Picture a binding site that is greasy in the middle and charged at the edge. The middle offers leucines, alanines, a proline and a glycine, which favor nonpolar partners; the rim carries acids and a lysine, which favor partners of opposite charge. A binder has to satisfy both at once, with loops that fit closely enough to do it.

The site belongs to a thioesterase domain-containing protein from Hyphomicrobiales. Thioesterases are enzymes that cut thioester bonds.

Here is the target's sequence: MSTHSFPVRIYYEDTDFSGYVYHAAYLKFFERGRTEFLRDLGIHHFKLIEDGVAFAVRKMEIDFLGAAKIDDLLTVETKVAEATPVRLVLDQTIMREETVLTKARVLVVAIKTSGGPVRLPAGLRALLQGES

The binder is a nanobody, a single antibody domain that reaches its target mostly through loops called CDRs.

Here is the sequence we start from: QVQLVESGGGLVQAGGSLRLSCAASGLTVSDYTMGWFRQAPGKEREFVAAIFRGGATNYADSVKGRFTISRDNSKNTQYLQMNSLKPEDTAVYYCAATKKDFTIEAEEYDYWGQGTQVTVSS

This is the structural model for those sequences.
Amino acid sequence: MSTHSFPVRIYYEDTDFSGYVYHAAYLKFFERGRTEFLRDLGIHHFKLIEDGVAFAVRKMEIDFLGAAKIDDLLTVETKVAEATPVRLVLDQTIMREETVLTKARVLVVAIKTSGGPVRLPAGLRALLQGES
Amino acid sequence: QVQLVESGGGLVQAGGSLRLSCAASGLTVSDYTMGWFRQAPGKEREFVAAIFRGGATNYADSVKGRFTISRDNSKNTQYLQMNSLKPEDTAVYYCAATKKDFTIEAEEYDYWGQGTQVTVSS
């Protein structure tokens, strides 16, 4: 399975009083990484919502291993760990050059915008697993 | 009324190429998942290729690397470029369409063409 990379520049707004990136900001960087990963596969959140479907994060596990600061250029890496009819598990890593700063395991599910779960179609699972 | 009309089938020697076309009316191809299916005599209809609404594509393992699906929105037409054809590719090829995205299951497709014959001789 291929690893997707997305660059993120750290701005003043991402930092807190310590001068380092505040923990919650990394969640936004991971989300951007996931969105662009899907976009490169031809999977667009906007088009899914037109069909009444959205992705929702059910669970995240995050390890904060090192700090980032203003003007750092980070890379969000995303790869598929698991794609079944009921769940999508993504492994994400935020790096500064070769140094891992933050790791996440993200459990994603598909839901109807009207409420309730929906299964991942076979064609979607194939794209996510690199079998297109 | 939705109509899908296949063309470009015929007889070709093994190793040769064909390009199938599916002209659509009554729907806009960019708003639909468009697919190709095939059926050989005595066999079940099988998935060949799909182009999803966002432009992502999927192929059956038996054709991956040899076939390419595409669409031309200005002509409201989808295409199947078939290269390195084998006798095993001999079948009636059907164009199909559905609003349901990311599907490769025939029973999920709402609109079907009448089919075009492809015959690959050895």

Residues are numbered sequentially along each chain. Nothing here is measured: the structures are computed, and every effect I report rests on how a structure prediction model rates the interface.

In the starting model, two loops do most of the work. In CDR3, the binder's Phe102 sits in the greasy middle, against the target's Ile43, Leu48, Pro121, Leu124 and Leu127, and its backbone hydrogen-bonds with the backbone of Gly123. Nearby, Ile104 rests on Ala122, while Asp101 lies close to the target's Asp51, acid facing acid. In CDR2, Phe52 covers Gly123 and Leu127, Ala56 touches Leu127, Tyr59 sits on Ser132, and Arg53 forms salt bridges with Glu50 and Asp51. From the framework, Lys64 hydrogen-bonds to the backbone of Ser132. This design is our first incumbent, and each variant is built on the incumbent of its moment.

We begin in CDR2. Swap in Gly54Asp and the binder ends up, by prediction, a weaker binder. The incumbent stays. Gly54 makes only light contact with the target's Gly42 and Lys47, and the model can't settle where the aspartate goes. An acid near a lysine sounds attractive, but glycine has no side chain at all, so the likelier problem is the added bulk.

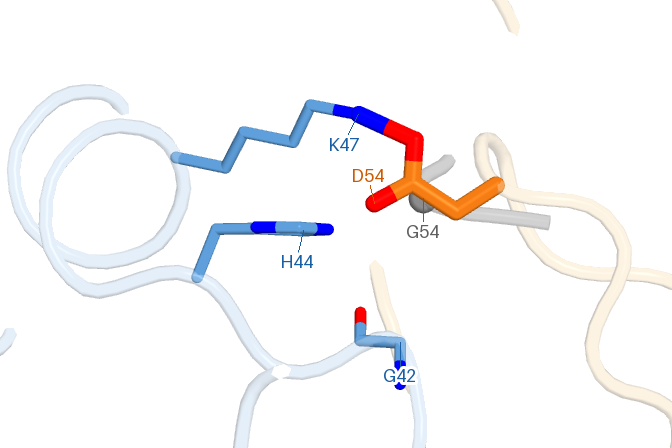
Gly54Asp in close-up, with the old side chain in gray, the new one in orange, and the target's Gly42, His44 and Lys47 in blue. These views use one predicted model apiece and draw its polar contacts as dashes; only those that persist from model to model count as bonds in the text.

Now two mutations in CDR3. If we introduce Asp101Lys and Ile104Ser together, what we will see, according to the model, is looser binding. The incumbent stays. Before the change, Asp101 sits near the target's Asp51 and Ile104 rests on Ala122; afterward, neither new side chain has a reliable position. Serine is small and polar, so it probably gives up some nonpolar contact. Lysine ought to suit Asp51, and the contacts don't tell us why that fails to rescue the pair.

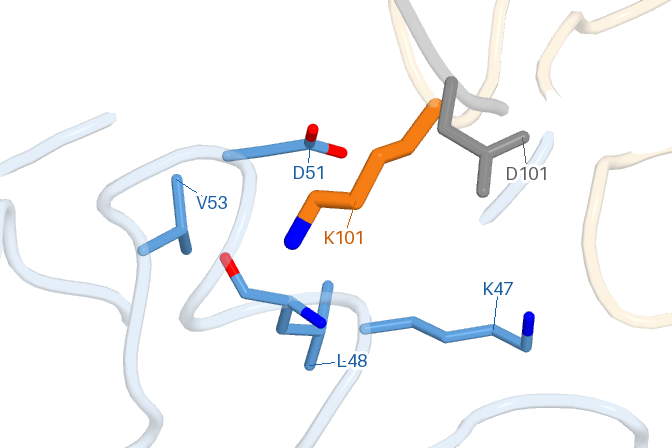
Asp101Lys laid onto the earlier design's pose, with the target's Lys47, Leu48, Asp51 and Val53.

Position 101 again, this time alone. Here's what Asp101Met does to this binder: it lowers predicted affinity. The incumbent keeps its aspartate. Methionine removes the negative charge facing the target's Asp51, which on paper should be a relief, yet the model can't place the new side chain with any certainty. The contacts leave this loss unexplained.

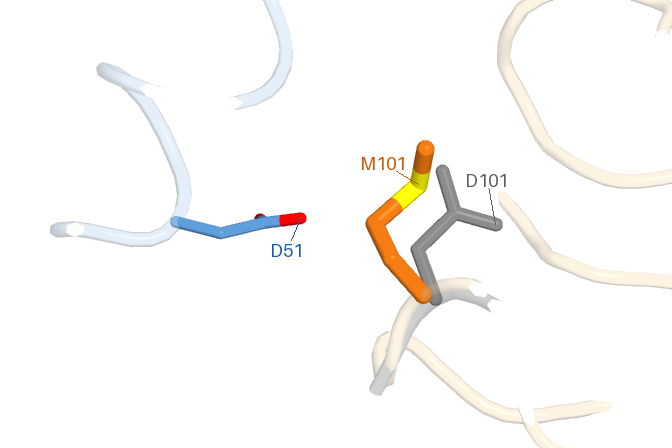
Asp101Met beside the target's Asp51.

Back to CDR2 for another pair. In the event of Phe52Gln with Thr57Ser, affinity for the target will probably decrease, so the incumbent is unchanged. Phe52 lies on the target's Gly123 and Leu127, while Thr57 only grazes Leu127 and Ser132. In the variant, both positions become uncertain. Replacing an aromatic ring with a polar amide next to leucine is a plausible cause, though the two mutations were never separated.

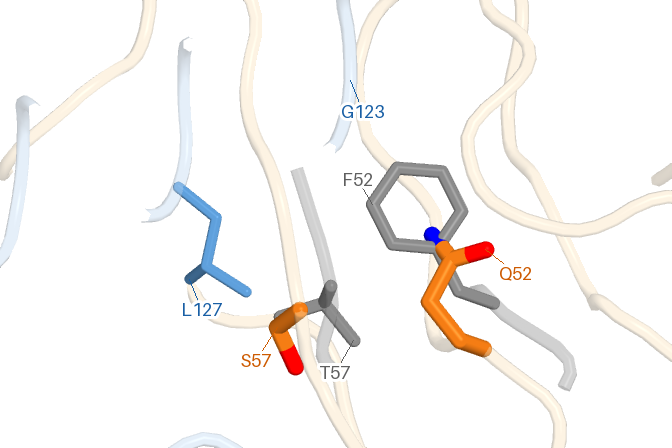
Phe52Gln and Thr57Ser near the target's Gly123 and Leu127.

The next pair spans both loops. Swap in Tyr59Thr and Ile104Tyr and the binder ends up a weaker binder in the model's view. We keep the incumbent. Tyr59 has been resting on the target's Ser132 and Ile104 on Ala122; the replacements have no dependable placement. One side chain shrinks and the other grows, so a poorer fit at either end could be responsible, and we can't say which.

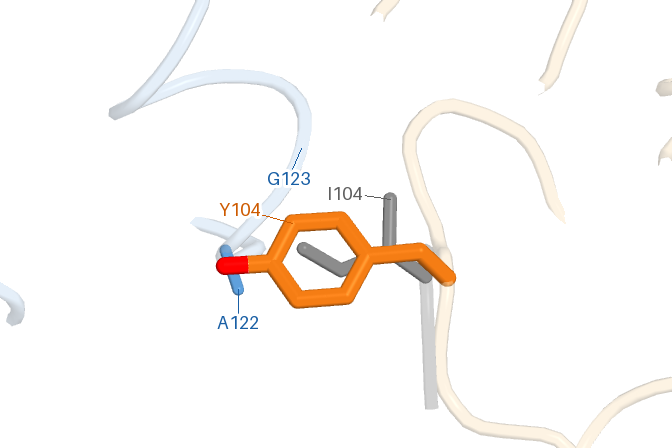
Ile104Tyr near the target's Ala122 and Gly123.

Now the residue in the greasy middle. If we introduce Phe102Glu, what we will see is looser predicted binding, and the incumbent holds. Phe102 touches five nonpolar target residues, Ile43, Leu48, Pro121, Leu124 and Leu127, and its backbone pairs with that of Gly123. The model has no trustworthy arrangement for the glutamate. The likely reason is simple: a charged side chain is poorly suited to nonpolar surroundings.

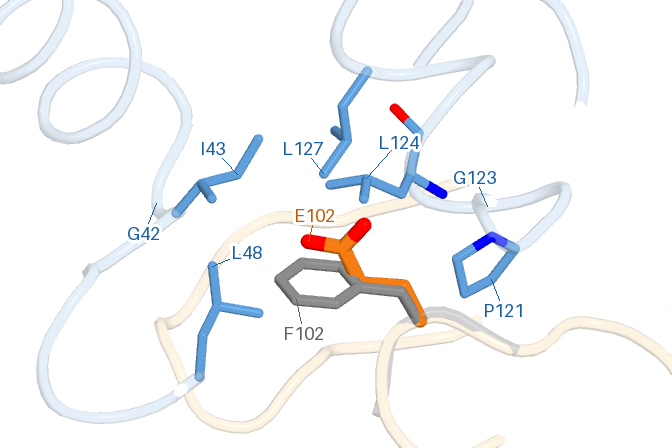
Phe102Glu laid onto the earlier design's pose, among the target's Gly42, Ile43, Leu48, Pro121, Gly123, Leu124 and Leu127.

We return to position 54, with a partner. Here's what Gly54Leu plus Thr57Gln does to this binder: it lowers the computed affinity. The incumbent is retained. Both original residues make only slight contact, Gly54 with the target's Gly42 and Lys47, Thr57 with Leu127 and Ser132, and both replacements are placed without confidence. Each new side chain is larger than the old one, so crowding is a reasonable guess, but not one we can pin on either mutation.

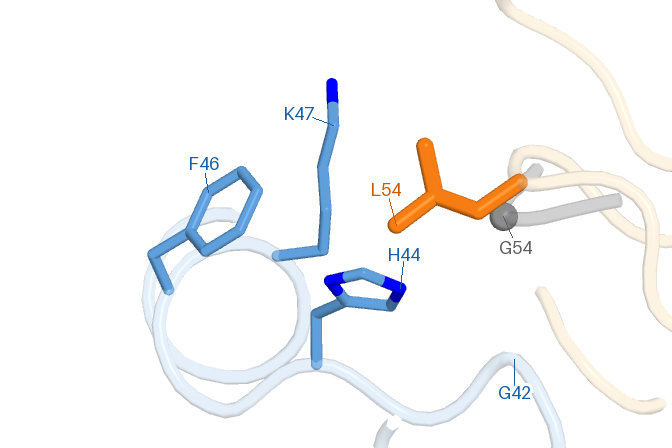
Gly54Leu near the target's Gly42, His44, Phe46 and Lys47.

Another pair across the loops. In the event of Asn58Ser and Asp101Asn, affinity for the target will probably stay put. The incumbent carries on. This time the contacts can be read. Ser58 keeps a light touch on the target's Ala126 but leaves Glu131 and Ser132, while Asn101 now hydrogen-bonds to Asp51, where the old aspartate only faced a like charge. Elsewhere, the binder's Arg53 loses its salt bridge with Glu50, and Ala56, Lys64 and Ile104 pick up contacts with Gly42, Ser132 and Gly123. Perhaps the gains and losses roughly cancel.

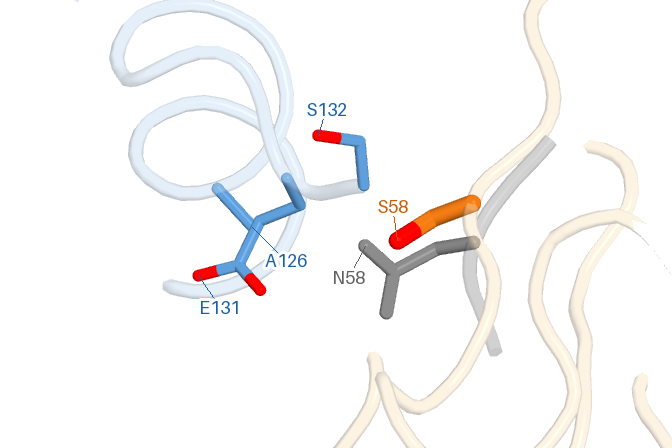
Asn58Ser near the target's Ala126, Glu131 and Ser132.

Here is a gentler change in the greasy middle. Swap in Phe102Leu and the binder ends up a weaker binder, or so the model predicts. Phenylalanine stays in the incumbent. Leucine is nonpolar too, yet the model no longer has a firm position for this residue against Ile43, Leu48, Pro121, Leu124 and Leu127. Leucine is smaller and lacks the aromatic ring, so it probably fills the space less well.

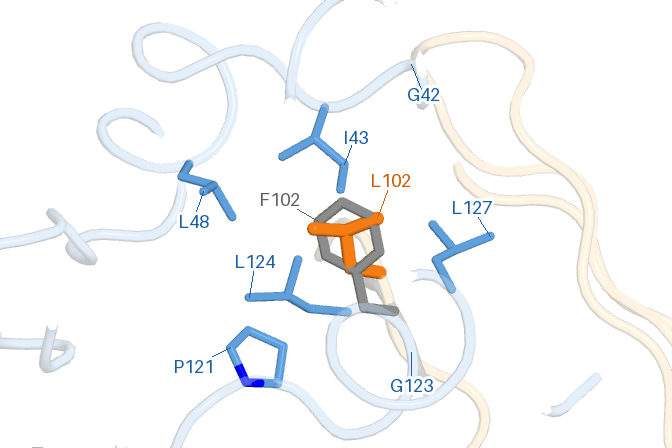
Phe102Leu among the target's Gly42, Ile43, Leu48, Pro121, Gly123, Leu124 and Leu127.

Further along CDR3 comes a small trim. If we introduce Glu105Asp, what we will see is steady binding, as far as the prediction can tell. The incumbent remains. Glu105 only brushes the target's Ala122, and the aspartate has no lasting contact at all. The charge is the same and there was little contact to lose, which probably explains the quiet result.

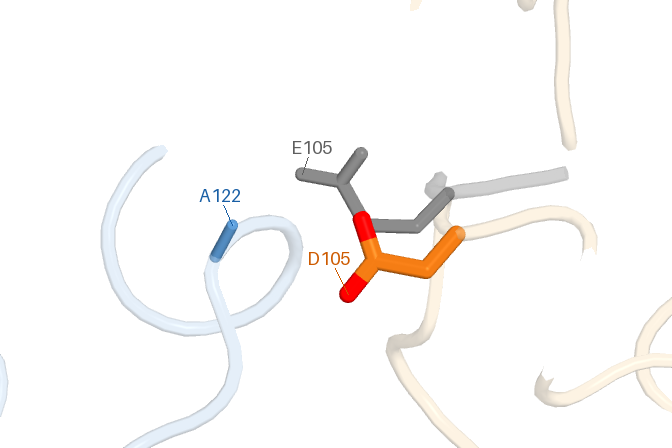
Glu105Asp near the target's Ala122.

Between Phe102 and Ile104 sits a threonine. Here's what Thr103His does to this binder: it raises predicted affinity, and the variant becomes the new incumbent. Thr103 has no regular contact with the target, whereas His103 lies against Pro121. Arg53 gives up its salt bridge with Glu50 along the way, but keeps the one with Asp51. The likely benefit is a larger, aromatic side chain covering a proline that threonine leaves alone.

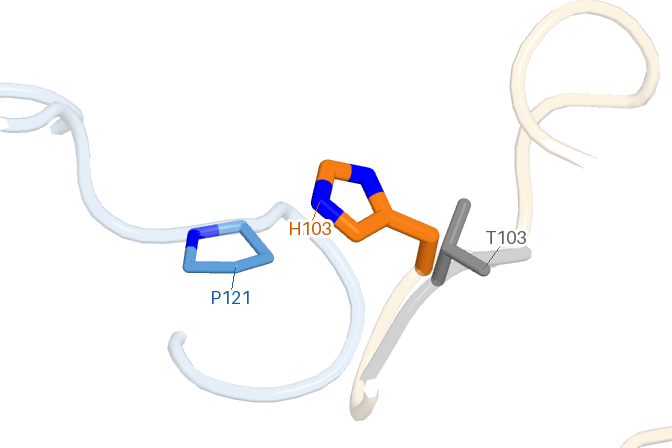
Thr103His beside the target's Pro121.

With His103 in place, we revisit position 102. In the event of Phe102Val, affinity for the target will probably decrease, and by a large margin. The incumbent stands. Phe102 is still in contact with Ile43, Pro121, Leu124 and Leu127, with its backbone bonded to Gly123's; the model can't say where the valine belongs. Valine is nonpolar but much smaller, so it probably leaves much of that surface uncovered.

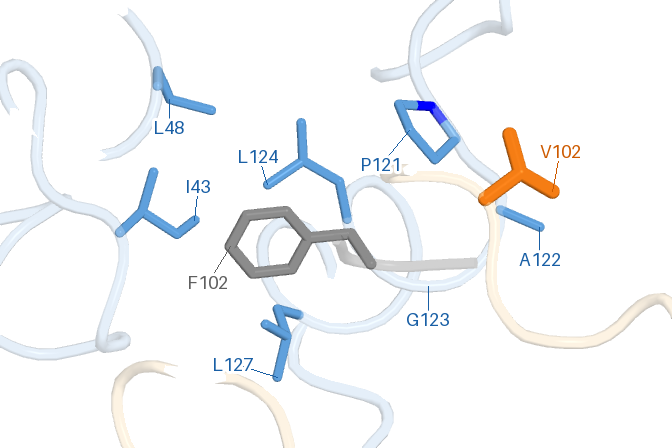
Phe102Val laid onto the earlier design's pose, among the target's Ile43, Leu48, Pro121, Ala122, Gly123, Leu124 and Leu127.

Now two neighbors in CDR2 change together. Swap in Arg53Lys and Gly54Ala and the binder ends up a stronger binder by the model's estimate. Both mutations go into the incumbent. Lys53 keeps the salt bridge with the target's Asp51 but loses the hydrogen bond that Arg53 made to the backbone of Lys47. Ala54 now rests on Gly42, where glycine made only light contact. That small nonpolar addition may help, but the pair was tested as a pair, so the credit is shared.

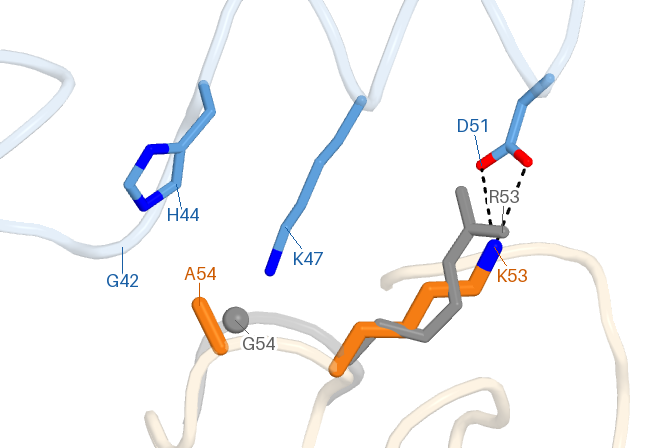
Arg53Lys and Gly54Ala near the target's Gly42, His44, Lys47 and Asp51.

What about a slightly larger side chain there? If we introduce Ala54Val, what we will see is much looser binding, on the model's reckoning. The incumbent keeps alanine. Ala54 sits neatly against Gly42, while the valine has no position the model trusts. Valine is only a little bigger and just as nonpolar, so space is the probable limit.

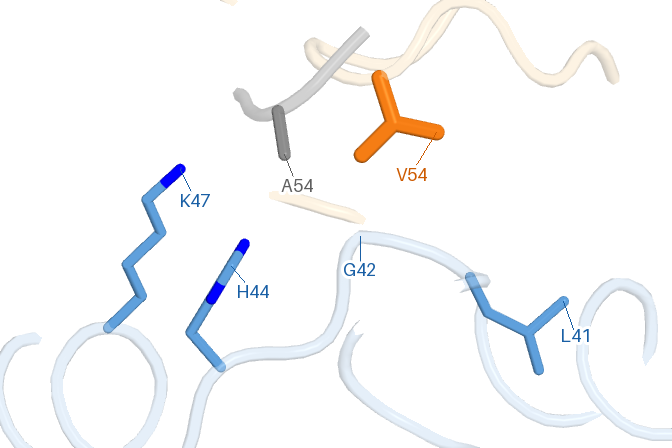
Ala54Val near the target's Leu41, Gly42, His44 and Lys47.

Next, one aromatic for another. Here's what Phe52Tyr does to this binder: it keeps predicted affinity unchanged, and the incumbent stays as it is. Phe52 covers the target's Gly123 and Leu127; Tyr52 holds on to Leu127 but not Gly123. The ring is still there, which is probably why so little changes.

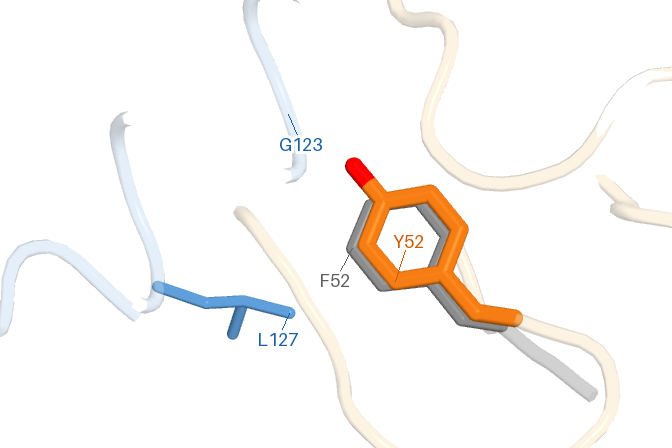
Phe52Tyr near the target's Gly123 and Leu127.

Then a reversal of charge. In the event of Lys53Glu, affinity for the target will probably decrease, and the incumbent keeps its lysine. Lys53 pairs with the target's Asp51. Glu53 forms a salt bridge with Lys47 instead, and the binder's Asp101 no longer lies close to Asp51. So one salt bridge replaces another and the prediction still falls; perhaps a negative charge is simply less welcome beside the target's acids.

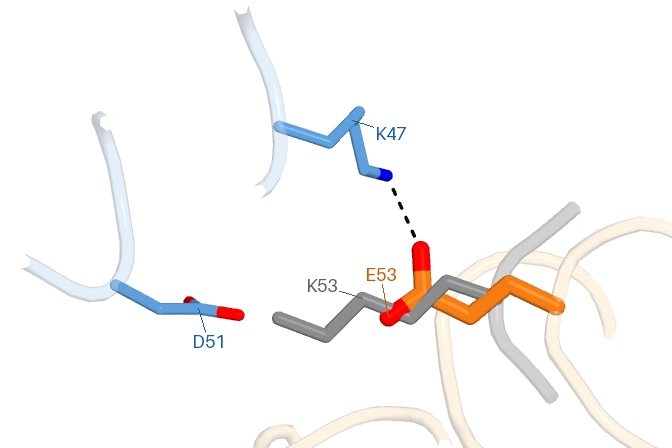
Lys53Glu near the target's Lys47 and Asp51.

At the far end of CDR2 is Tyr59. Swap in Tyr59His and the binder ends up, on prediction, a stronger binder. It becomes the incumbent. Tyr59 only skims the target's Ser132 here. His59 hydrogen-bonds to the Ser132 backbone twice over, once through its own backbone and once through its side chain. Those added polar contacts are the likely source of the gain.

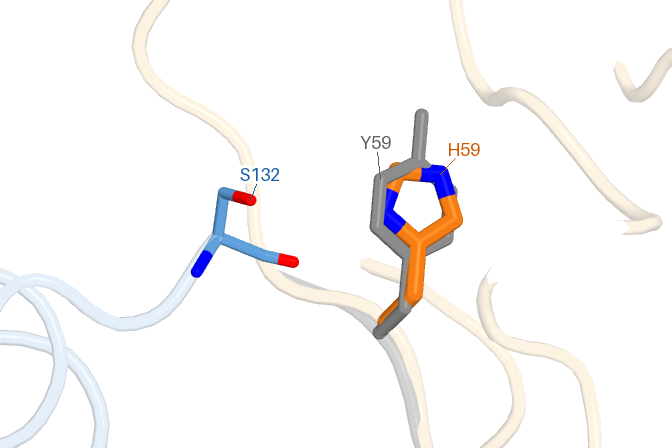
Tyr59His beside the target's Ser132.

And that is the overall best: the starting nanobody with Arg53Lys, Gly54Ala, Tyr59His and Thr103His. It is predicted to be a far stronger binder than the start, though the model is only moderately confident in the interface.

Its sequence is: QVQLVESGGGLVQAGGSLRLSCAASGLTVSDYTMGWFRQAPGKEREFVAAIFKAGATNHADSVKGRFTISRDNSKNTQYLQMNSLKPEDTAVYYCAATKKDFHIEAEEYDYWGQGTQVTVSS

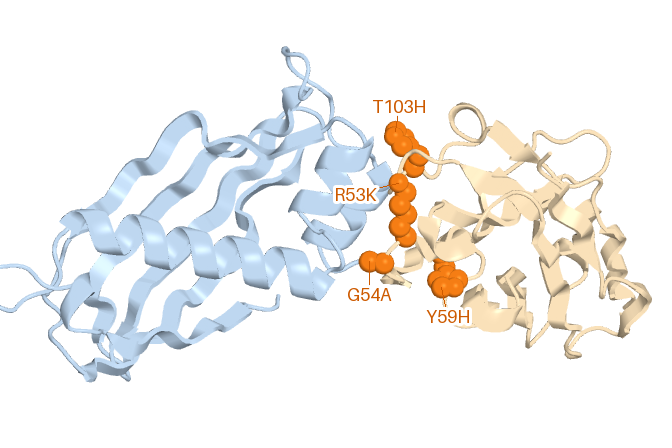
The whole final complex, with the target in pale blue, the binder in pale orange, and the side chains that differ from the start as orange spheres.

So what does this target want from a binder? The predictions favor phenylalanine at position 102, set among Ile43, Leu48, Pro121, Leu124 and Leu127. Glutamate, leucine and valine all lose there, so being nonpolar is not enough; size and an aromatic ring seem to matter. Position 52 also suits an aromatic: phenylalanine and tyrosine come out level, while glutamine loses in company with Thr57Ser. At 103, histidine gains by covering Pro121.

Around the rim, position 53 favors a positive charge facing Asp51, and glutamate is best avoided. Position 54 wants something very small. Alanine does well there, though it arrived with Arg53Lys; valine and aspartate lose, as does leucine when paired with Thr57Gln. At 59, histidine helps by hydrogen-bonding to the backbone of Ser132.

Some lessons stay tentative. Isoleucine at 104 looks worth keeping, but serine and tyrosine were each tried only alongside another mutation. Aspartate at 101 looks awkward beside Asp51, yet methionine loses, lysine loses in a pair, and asparagine breaks even in a pair, so removing a like charge is no guaranteed gain. Position 105 seems to tolerate either acid. In short, the predictions favor a large aromatic in the greasy middle, a positive charge toward Asp51, and very little bulk beside Gly42.